# Reshaping a nanobody against a SpoIIAA-like protein

The target was a SpoIIAA-like protein from Comamonadaceae: MGFQVDINRFVDYMEVVVSGPSDIKSFVDLVHDIEEDSLSWADRKVLVDLRHVAGQLDATEQVFLGELVAQQLPHLEKVASVVPAEQITRNSEAAARTHGMQLRVFVSHDEAVSWLREGAAA

The starting nanobody binder, numbered sequentially along its chain: QVQLVESGGGLVQAGGSLRLSCAASGSITNIRGRGWYRQAPGKQRELVAAITGGGIILYADSVKGRFTLSRDNAKNTVYLQMNSLKPEDTAVYYCNVLGRRDYWGQGTQVTVSS

This is the structural model for those sequences.
């Protein structure tokens, strides 16, 4: 149990690549790890690549996670998640938005990066 | 700094009940979530029940319908009412501030005899 996590720094966003079995405890731990690590990151834009996570949280868990992200990561400007196309839902995105967090879920890494860069001068 | 104090553990026979408390004190006048985790001997710590700052409650499947999480914001305290206890609920129960691995209480032992 637990995620394998690789962190890659790009010029204007951080990428967090995640693999392993999906469960809510692993996601709660991931949110903590991002909160702790991102205090030292220069960038407040984060891409979380979930395409290699096995399985999917249920709808209640997704709502819980979205609210958790909004409340634990308010210092981040934008968070993009990338998931397999068959897993795309809007539950965590909607829950985070209700609490003022810019969280969006994508099936395309390129679209996620483009969204993270919207509004940036460079 | 945040201090978390768990209480209410003990020995109980199967089918019995216990109520755990987690009181928070210190510099956080805290709207952040709290979670109850448990760790049985030889097992990894697992999430049992959690409440977000906004009040969304999640339970592990193994405790749904038997455990009830509640909170008293005026006292900065969350409670875990544990009913219909089973021997497999035997563990040390820990409270934490959700998403913060460094903010744990000391743990309270729950032992359920058959």
């Amino acid at each position: 149990m637990g995620f394998q996590v690789d962190i890659n720094r790009f010029v204007d966003y951080m990428e967090v690549v995640v693999s392993g079995p999906s469960d809510i405890k692993s996601f709660v731990d991931l949110v903590h790890d991002i909160e702790e690590d991102s205090l030292s990151w220069a960038d407040r834009k984060v891409l979380v690549d979930l395409r290699h996570v096995a399985g999917q949280l249920d709808a209640t868990e997704q709502v819980f996670l979205g609210e958790l992200v909004a409340q634990q990561l308010p210092h981040l400007e934008k968070v993009a998640s990338v998931v397999p196309a068959e897993q795309i839902t809007r539950n965590s995105e909607a829950a985070a938005r209700t609490h003022g967090m810019q969280l969006r879920v994508f099936v395309s890494h390129d679209e996620a990066v483009s969204w993270l860069r919207e509004g940036a001068a460079a | 700094q945040v201090q978390l104090v768990e209480s209410g553990g003990g020995l109980v026979q199967a089918g019995g009940s216990l109520r755990l408390s987690c009181a928070a004190s210190g510099s956080i006048t805290n709207i952040r979530g709290r979670g109850w985790y448990r760790q049985a001997p030889g097992k990894q710590r697992e999430l049992v029940a959690a409440i977000t700052g906004g009040g969304i409650i999640l339970y592990a499947d193994s405790v749904k319908g038997r455990f009830t999480l509640s909170r008293d914001n005026a006292k900065n305290t969350v409670y875990l009412q544990m009913n219909s206890l089973k021997p497999e609920d035997t563990a040390v129960y820990y409270c934490n501030v959700l998403g913060r691995r460094d903010y744990w209480g000391q743990g309270t032992q729950v032992t359920v005899s058959s």

All structures and binding changes described here were computational predictions rather than laboratory observations.

## Step 1: T29→S and G33→A

Neither T29 nor G33, both in the binder's CDR1 loop, had a steady target contact. With these replacements, the binder was predicted to grip the target far worse. The variant could not be placed reliably, so no contacts explained the loss. The starting design remained the reference, the best design so far.

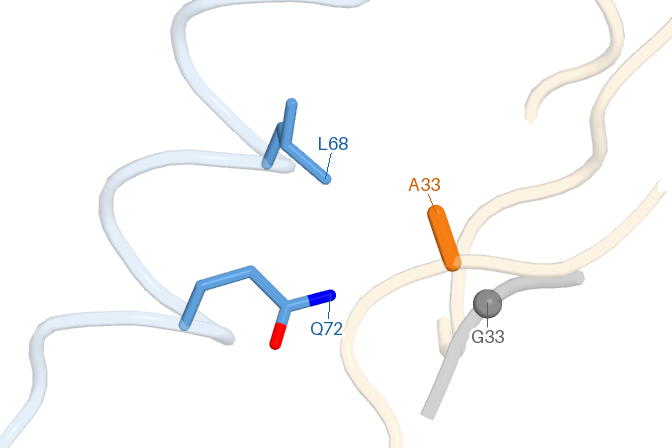
G33→A overlaid on the earlier pose near target L68 and Q72, with the old side chain gray, the new one orange and target residues blue. Each close-up shows one of several predicted models, with close polar atoms joined by dashes; some don't hold up in repeat predictions, and the text doesn't count them.

## Step 2: T52→S, G99→P and D102→N

In CDR2, T52 lay against target F64 and hydrogen-bonded to E67. In CDR3, G99 grazed target H32 and E35, while D102 sat near the similarly negative target E36. The predicted effect on binding was a large impairment. No dependable pose emerged, and no single replacement could be blamed.

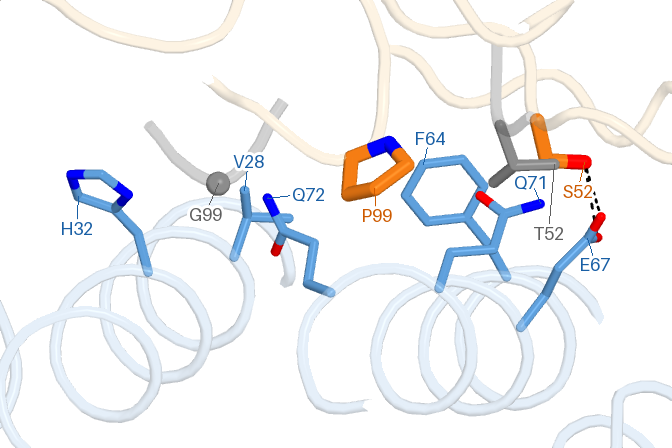
T52→S and G99→P with target V28, H32, F64, E67, Q71 and Q72.

## Step 3: L58→F and G99→D

CDR2 residue L58 rested against target I24 and F64, and binder G99 skimmed target H32 and E35. Computed binding was much weaker, with no clear placement. The larger ring may have fitted poorly, or the aspartate may have been repelled by target E35.

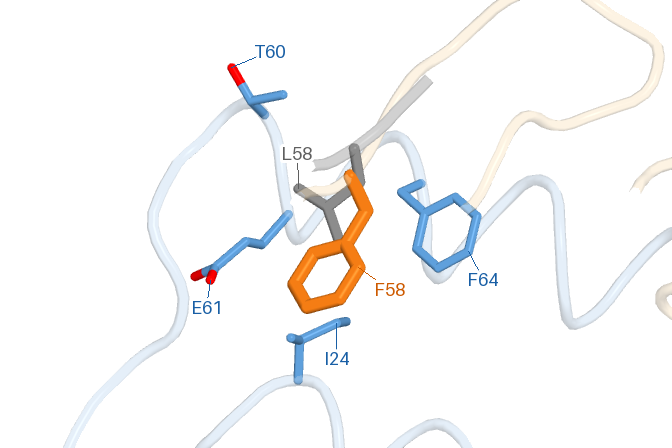
L58→F with target I24, T60, E61 and F64.

## Step 4: N30→G, G99→P and D102→N

Binder N30 had no lasting contact, G99 brushed target H32 and E35, and binder D102 lay close to target E36. The thing to know about this trio was that it greatly strengthened the predicted interaction. It became the reference.

P99 nestled against target V28, V31, H32 and Q72, while binder N102 met target H32 and hydrogen-bonded to E36. Binder G30 made no steady contact. Proline plausibly added nonpolar surface and stiffened the loop, and asparagine likely traded charge repulsion for a hydrogen bond. Both had also appeared in step 2, however, so the accompanying replacement mattered and the credit belonged to the combination.

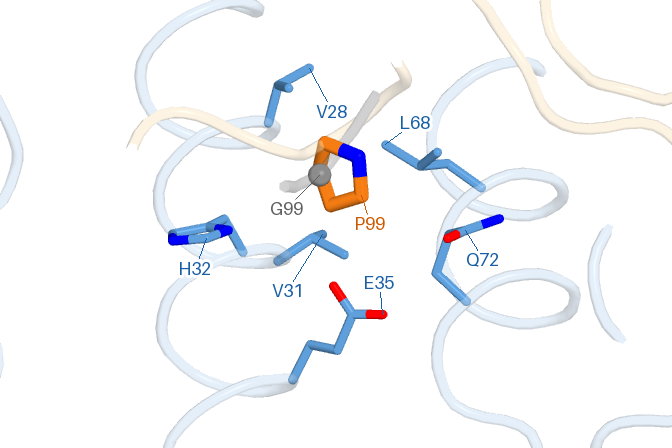
G99→P with target V28, V31, H32, E35, L68 and Q72.

## Step 5: P99→A and R101→G

Binder P99 touched target V28, V31, H32 and Q72. Nearby in CDR3, R101 leaned on target H32 and formed salt bridges with D29 and D33. With both replaced, the binder was expected to hold the target far less well. Its position was uncertain, and losing the ring, the positive charge or both could have been responsible.

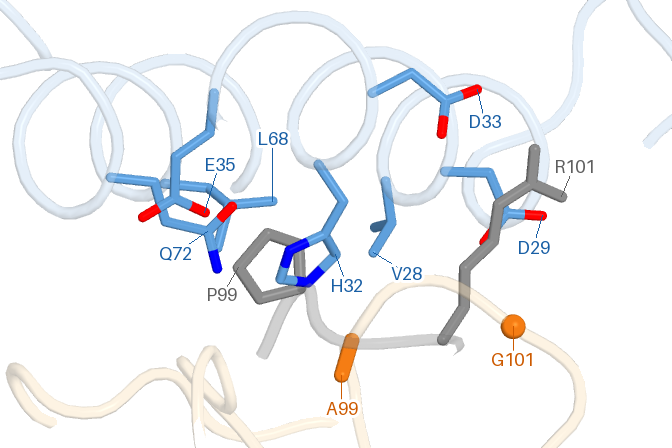
P99→A and R101→G with target V28, D29, H32, D33 and Q72.

## Step 6: L98→M

CDR3 residue L98 pressed against target F64 and L68. For L98→M, the forecast was a severe impairment, and no trustworthy pose was found. Since methionine is also hydrophobic, this lone replacement suggested that the site preferred leucine's branched shape to a flexible, unbranched chain.

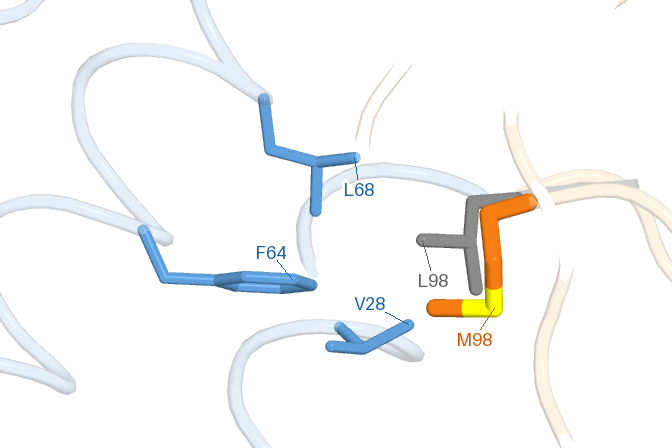
L98→M with target V28, F64 and L68.

## Step 7: T29→S and G33→A

The pair from step 1 was applied to the current reference, where binder T29 and G33 still lacked steady contacts. Computed binding was tighter, and both replacements were carried forward.

S29 made no steady contact, and A33 only brushed target L68. Binder L98 exchanged target L68 for V28, binder L47 lost target K25, and binder I56 lost target E67. These shifts did not clearly explain the gain, but the reversal from step 1 showed how much a result could depend on the surrounding sequence.

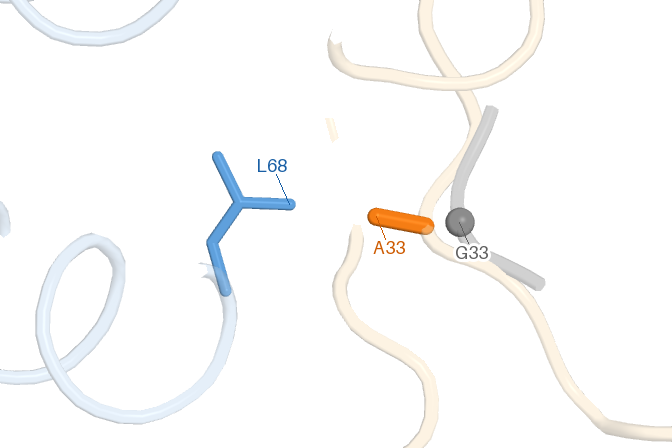
G33→A with target L68.

## Step 8: G54→Y, L58→I and R100→Y

The backbone of CDR2 residue G54 hydrogen-bonded to target E67. Binder L58 covered target I24, T60, E61 and F64, and binder R100 grazed target H32. The main finding was that these replacements weakened the modelled interaction.

Y54 reached target E67, Q71 and H99, I58 kept leucine's partners, and Y100 hydrogen-bonded to target E35. Other gains included a salt bridge from binder K64 to target D58. The added contacts did not account for the decline, though glycine's backbone freedom may have been missed.

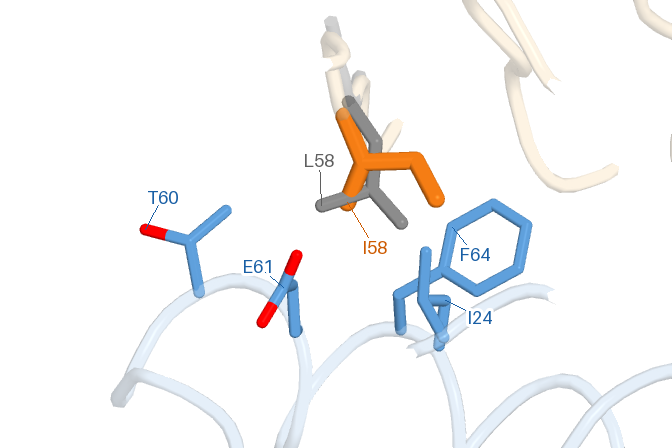
L58→I with target I24, T60, E61 and F64.

## Step 9: G30→N and P99→A

Binder G30 had no steady partner, whereas P99 sat against target V28, V31, H32, L68 and Q72. With these replacements, the predicted grip was far poorer. The pose shifted, neither new residue kept a steady contact, and binder I56, L98 and R101 each lost some packing. Proline may have anchored the arrangement, although the change at position 30 could have contributed.

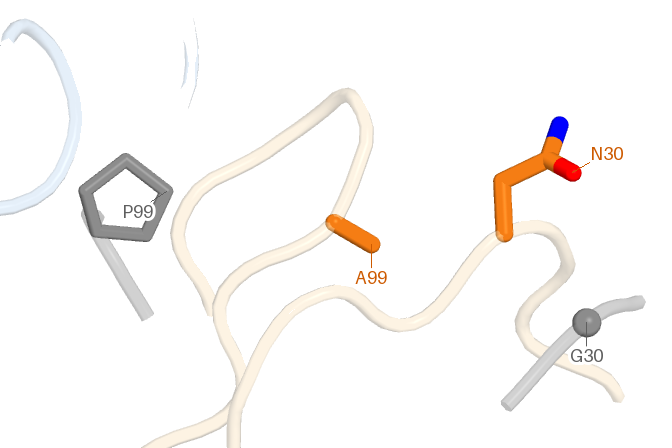
P99→A and G30→N, with the earlier binder overlaid on the variant's pose.

## Step 10: G54→N, I57→V and P99→R

Binder G54 bonded through its backbone to target E67, I57 skimmed target T60, and P99 occupied the patch around target V28 and V31. A large impairment was the predicted result, with no reliable pose. A long, charged arginine probably suited the valine patch poorly, but its effect was not isolated.

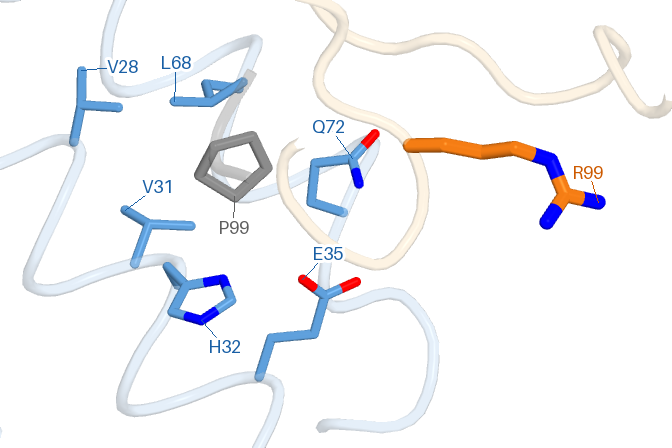
P99→R overlaid on the earlier pose near target V28, V31, H32, E35, L68 and Q72.

## Step 11: G54→W and I56→S

In CDR2, G54 made its backbone bond to target E67, and I56 lay on target V63 and F64. The pair was computed to bind more weakly.

W54 spread over target E67, A70, Q71 and H99, and the backbone of binder A33 bonded to target Q71. S56 kept target F64 and hydrogen-bonded to E67, but lost V63. Reduced hydrophobic packing may have outweighed these gains, or, as in step 8, position 54 may have needed glycine's flexibility.

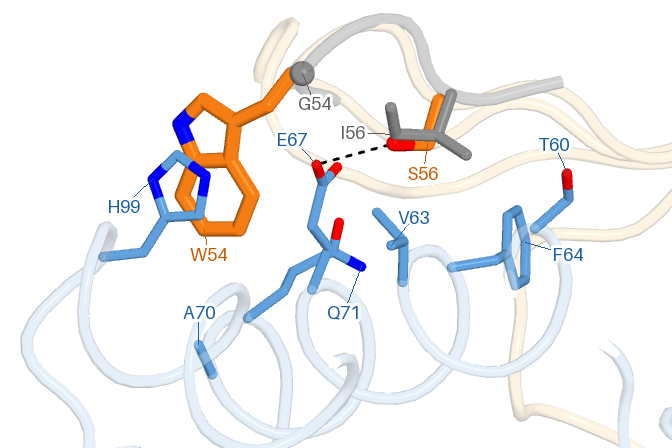
I56→S and G54→W with target V63, F64, E67, A70, Q71 and H99.

## Step 12: L98→I and R101→G

Binder L98 contacted target V28 and F64, while R101 paired with target D29 and D33. The point to note was a greatly weakened predicted interaction, with no convincing placement. Moving the branch point at position 98 may have spoiled the fit, and glycine could not supply arginine's salt bridges.

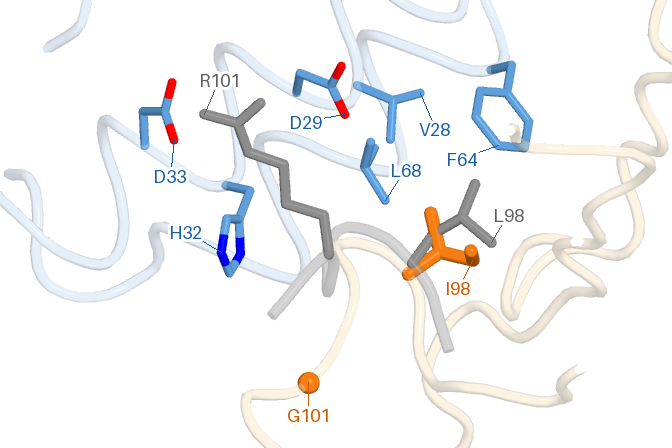
L98→I and R101→G with target V28, D29, H32, D33, F64 and L68.

## Step 13: R100→Y and R101→K

Binder R100 only brushed target H32, while R101 bridged target D29 and D33. With both arginines replaced, the modelled binder gripped far worse.

Y100 settled against target H32. K101 still touched target D29 and H32 but formed a salt bridge only with D33. Arginine's broad guanidinium group probably spanned the two acids better than lysine's compact amine, although the tyrosine could also have carried a cost.

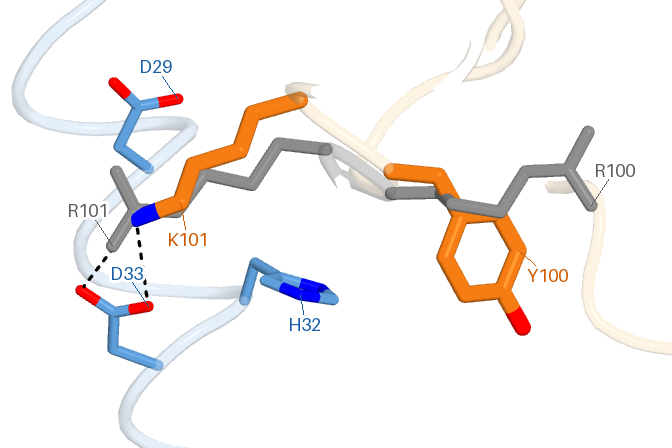
R101→K and R100→Y with target D29, H32 and D33.

## Step 14: P99→G

The ring of binder P99 lay among target V28, V31, H32, L68 and Q72. For P99→G, the prediction was a major impairment, and the pose was unresolved. This single reversion isolated proline's importance in the reference. Glycine presumably gave up both the packing surface and the backbone restraint.

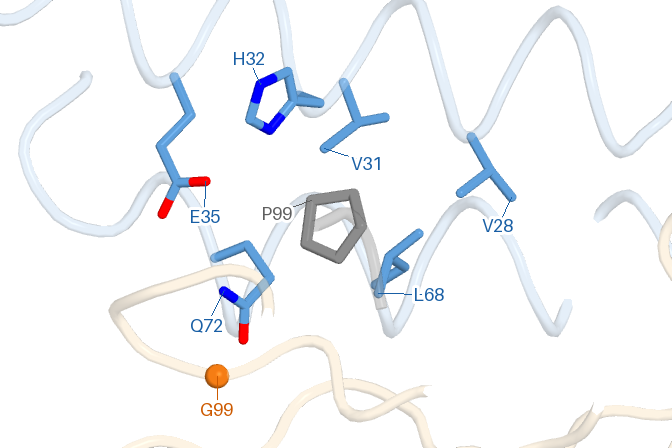
P99→G overlaid on the earlier pose near target V28, V31, H32, E35, L68 and Q72.

## Step 15: P99→A and R101→G

The pair from step 5 recurred on the newer reference, where P99 covered the target's valine patch and R101 engaged target D29 and D33. Computed binding was again much weaker.

The binder shifted, and neither new residue held a steady contact. Binder T52 and G54 also lost their hydrogen bonds to target E67, suggesting that CDR3 helped keep CDR2 in place on the target.

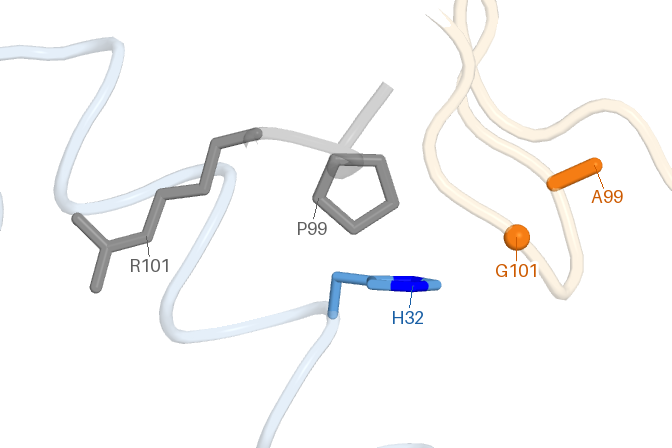
P99→A and R101→G near target H32, with the earlier binder overlaid on the variant's pose.

## Step 16: T52→S

Binder T52 rested against target F64 and E67 and hydrogen-bonded to the latter. The thing to know about T52→S was that it strengthened the predicted interaction, making this variant the reference.

S52 kept the F64 contact and the hydrogen bond but no longer packed against E67, which gained a bond from the backbone of binder G53. Dropping threonine's methyl group while keeping its hydroxyl may have let the loop settle better around the glutamate. The combination in step 2 had given no sign of this benefit.

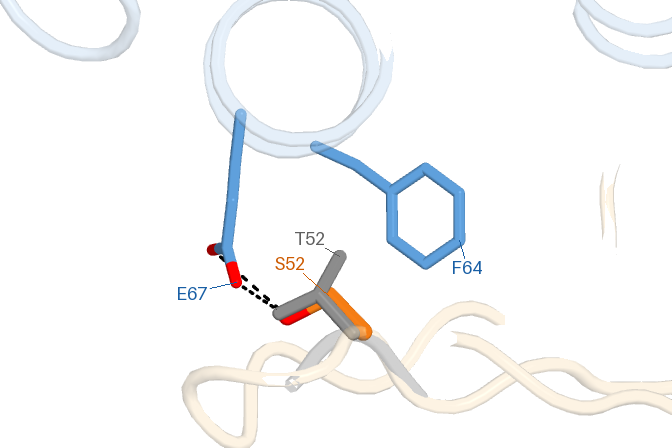
T52→S with target F64 and E67.

## Step 17: L58→M and R100→I

Binder L58 sat among target I24, T60, E61 and F64, and binder R100 lightly touched target H32. With these replacements, the expected grip was far weaker and the placement uncertain. Methionine may have matched leucine's site poorly, though the change at position 100 could not be excluded as the cause.

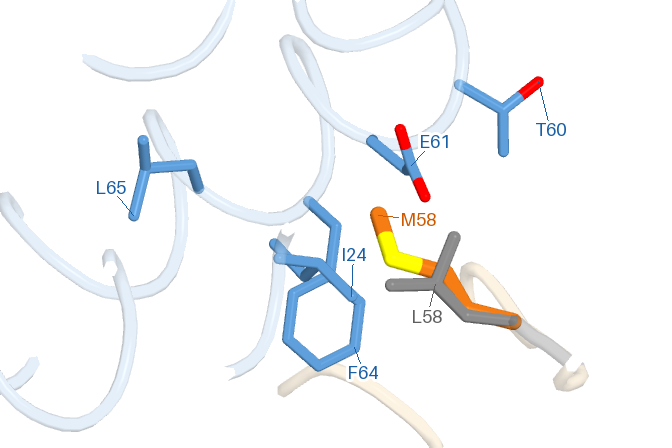
L58→M overlaid on the earlier pose near target I24, T60, E61, F64 and L65.

## Step 18: I57→L and L58→F

Binder I57 grazed target T60, while L58 filled the site beside target I24 and F64. The predicted verdict was a large impairment, without a dependable pose. Phenylalanine, isoleucine and methionine at position 58 had all appeared in poorer designs. That suggested a preference for leucine's shape, although none had been tested alone.

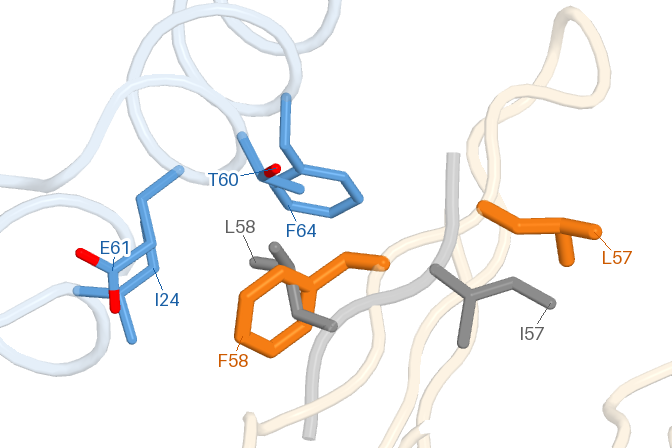
L58→F and I57→L with target I24, T60, E61 and F64.

## Step 19: S52→K

Binder S52 touched target F64 and hydrogen-bonded to E67. Computed binding for S52→K was far weaker, and no clear pose emerged. Although lysine could in principle pair with the glutamate, it was probably too long for a place that had accommodated serine and threonine.

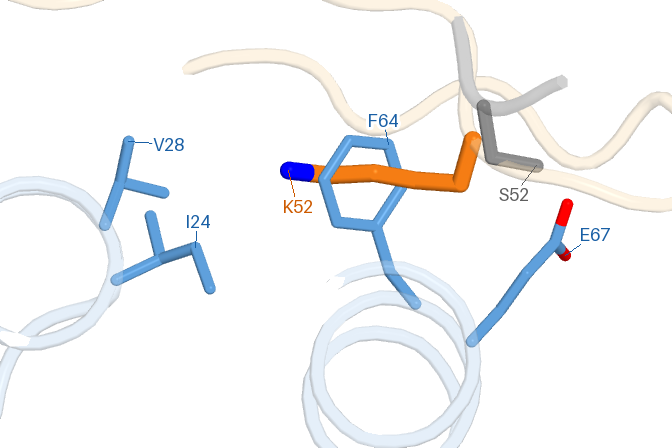
S52→K overlaid on the earlier pose near target I24, V28, F64 and E67.

## The resulting design

The best design was the reference from step 16, carrying T29→S, N30→G, G33→A, T52→S, G99→P and D102→N. It was predicted to bind far better than the starting nanobody, through a confidently modelled interface.

Its sequence: QVQLVESGGGLVQAGGSLRLSCAASGSISGIRARGWYRQAPGKQRELVAAISGGGIILYADSVKGRFTLSRDNAKNTVYLQMNSLKPEDTAVYYCNVLPRRNYWGQGTQVTVSS

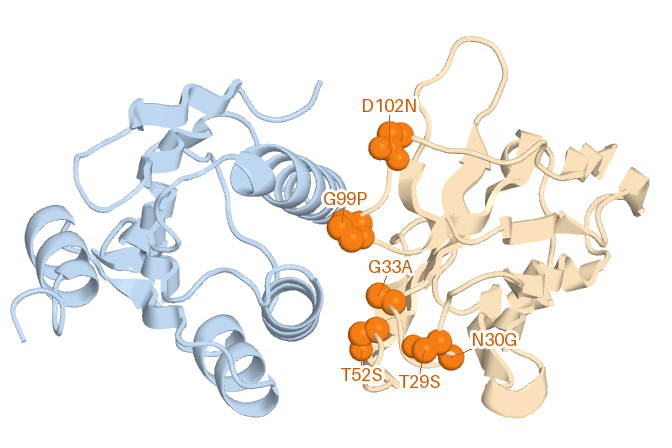
The whole final complex, with the target pale blue, the binder pale orange and side chains that differ from the start as orange spheres.

## What the predictions favored

CDR3 carried the contacts along the target's helical stretch from V28 to E36. The predictions favored leucine at binder position 98 against target V28 and F64, and a rigid proline at 99 against target V28, V31, H32, L68 and Q72. Single replacements supported both choices. Evidence from combinations favored arginine at 101 to bridge target D29 and D33, and a neutral hydrogen-bonding asparagine at 102 beside target E36.

CDR2 gathered around target F64 and E67. Binder A50, I56 and L58 supplied nonpolar packing on the aromatic ring, while a small serine at 52 and the backbones of G53 and G54 hydrogen-bonded to the glutamate. The small CDR1 residues made little direct contact, and the S29 and A33 pair helped only after the step 4 replacements.

The predictions disfavored lysine at 52, methionine at 98 and any tested departure from proline at 99. Less directly, they argued against bulky rings at 54 and against replacing L58 or R101, even with similar residues. Overall, they favored closely fitting side chains and well-placed partners for the target's acidic residues over simply adding contacts.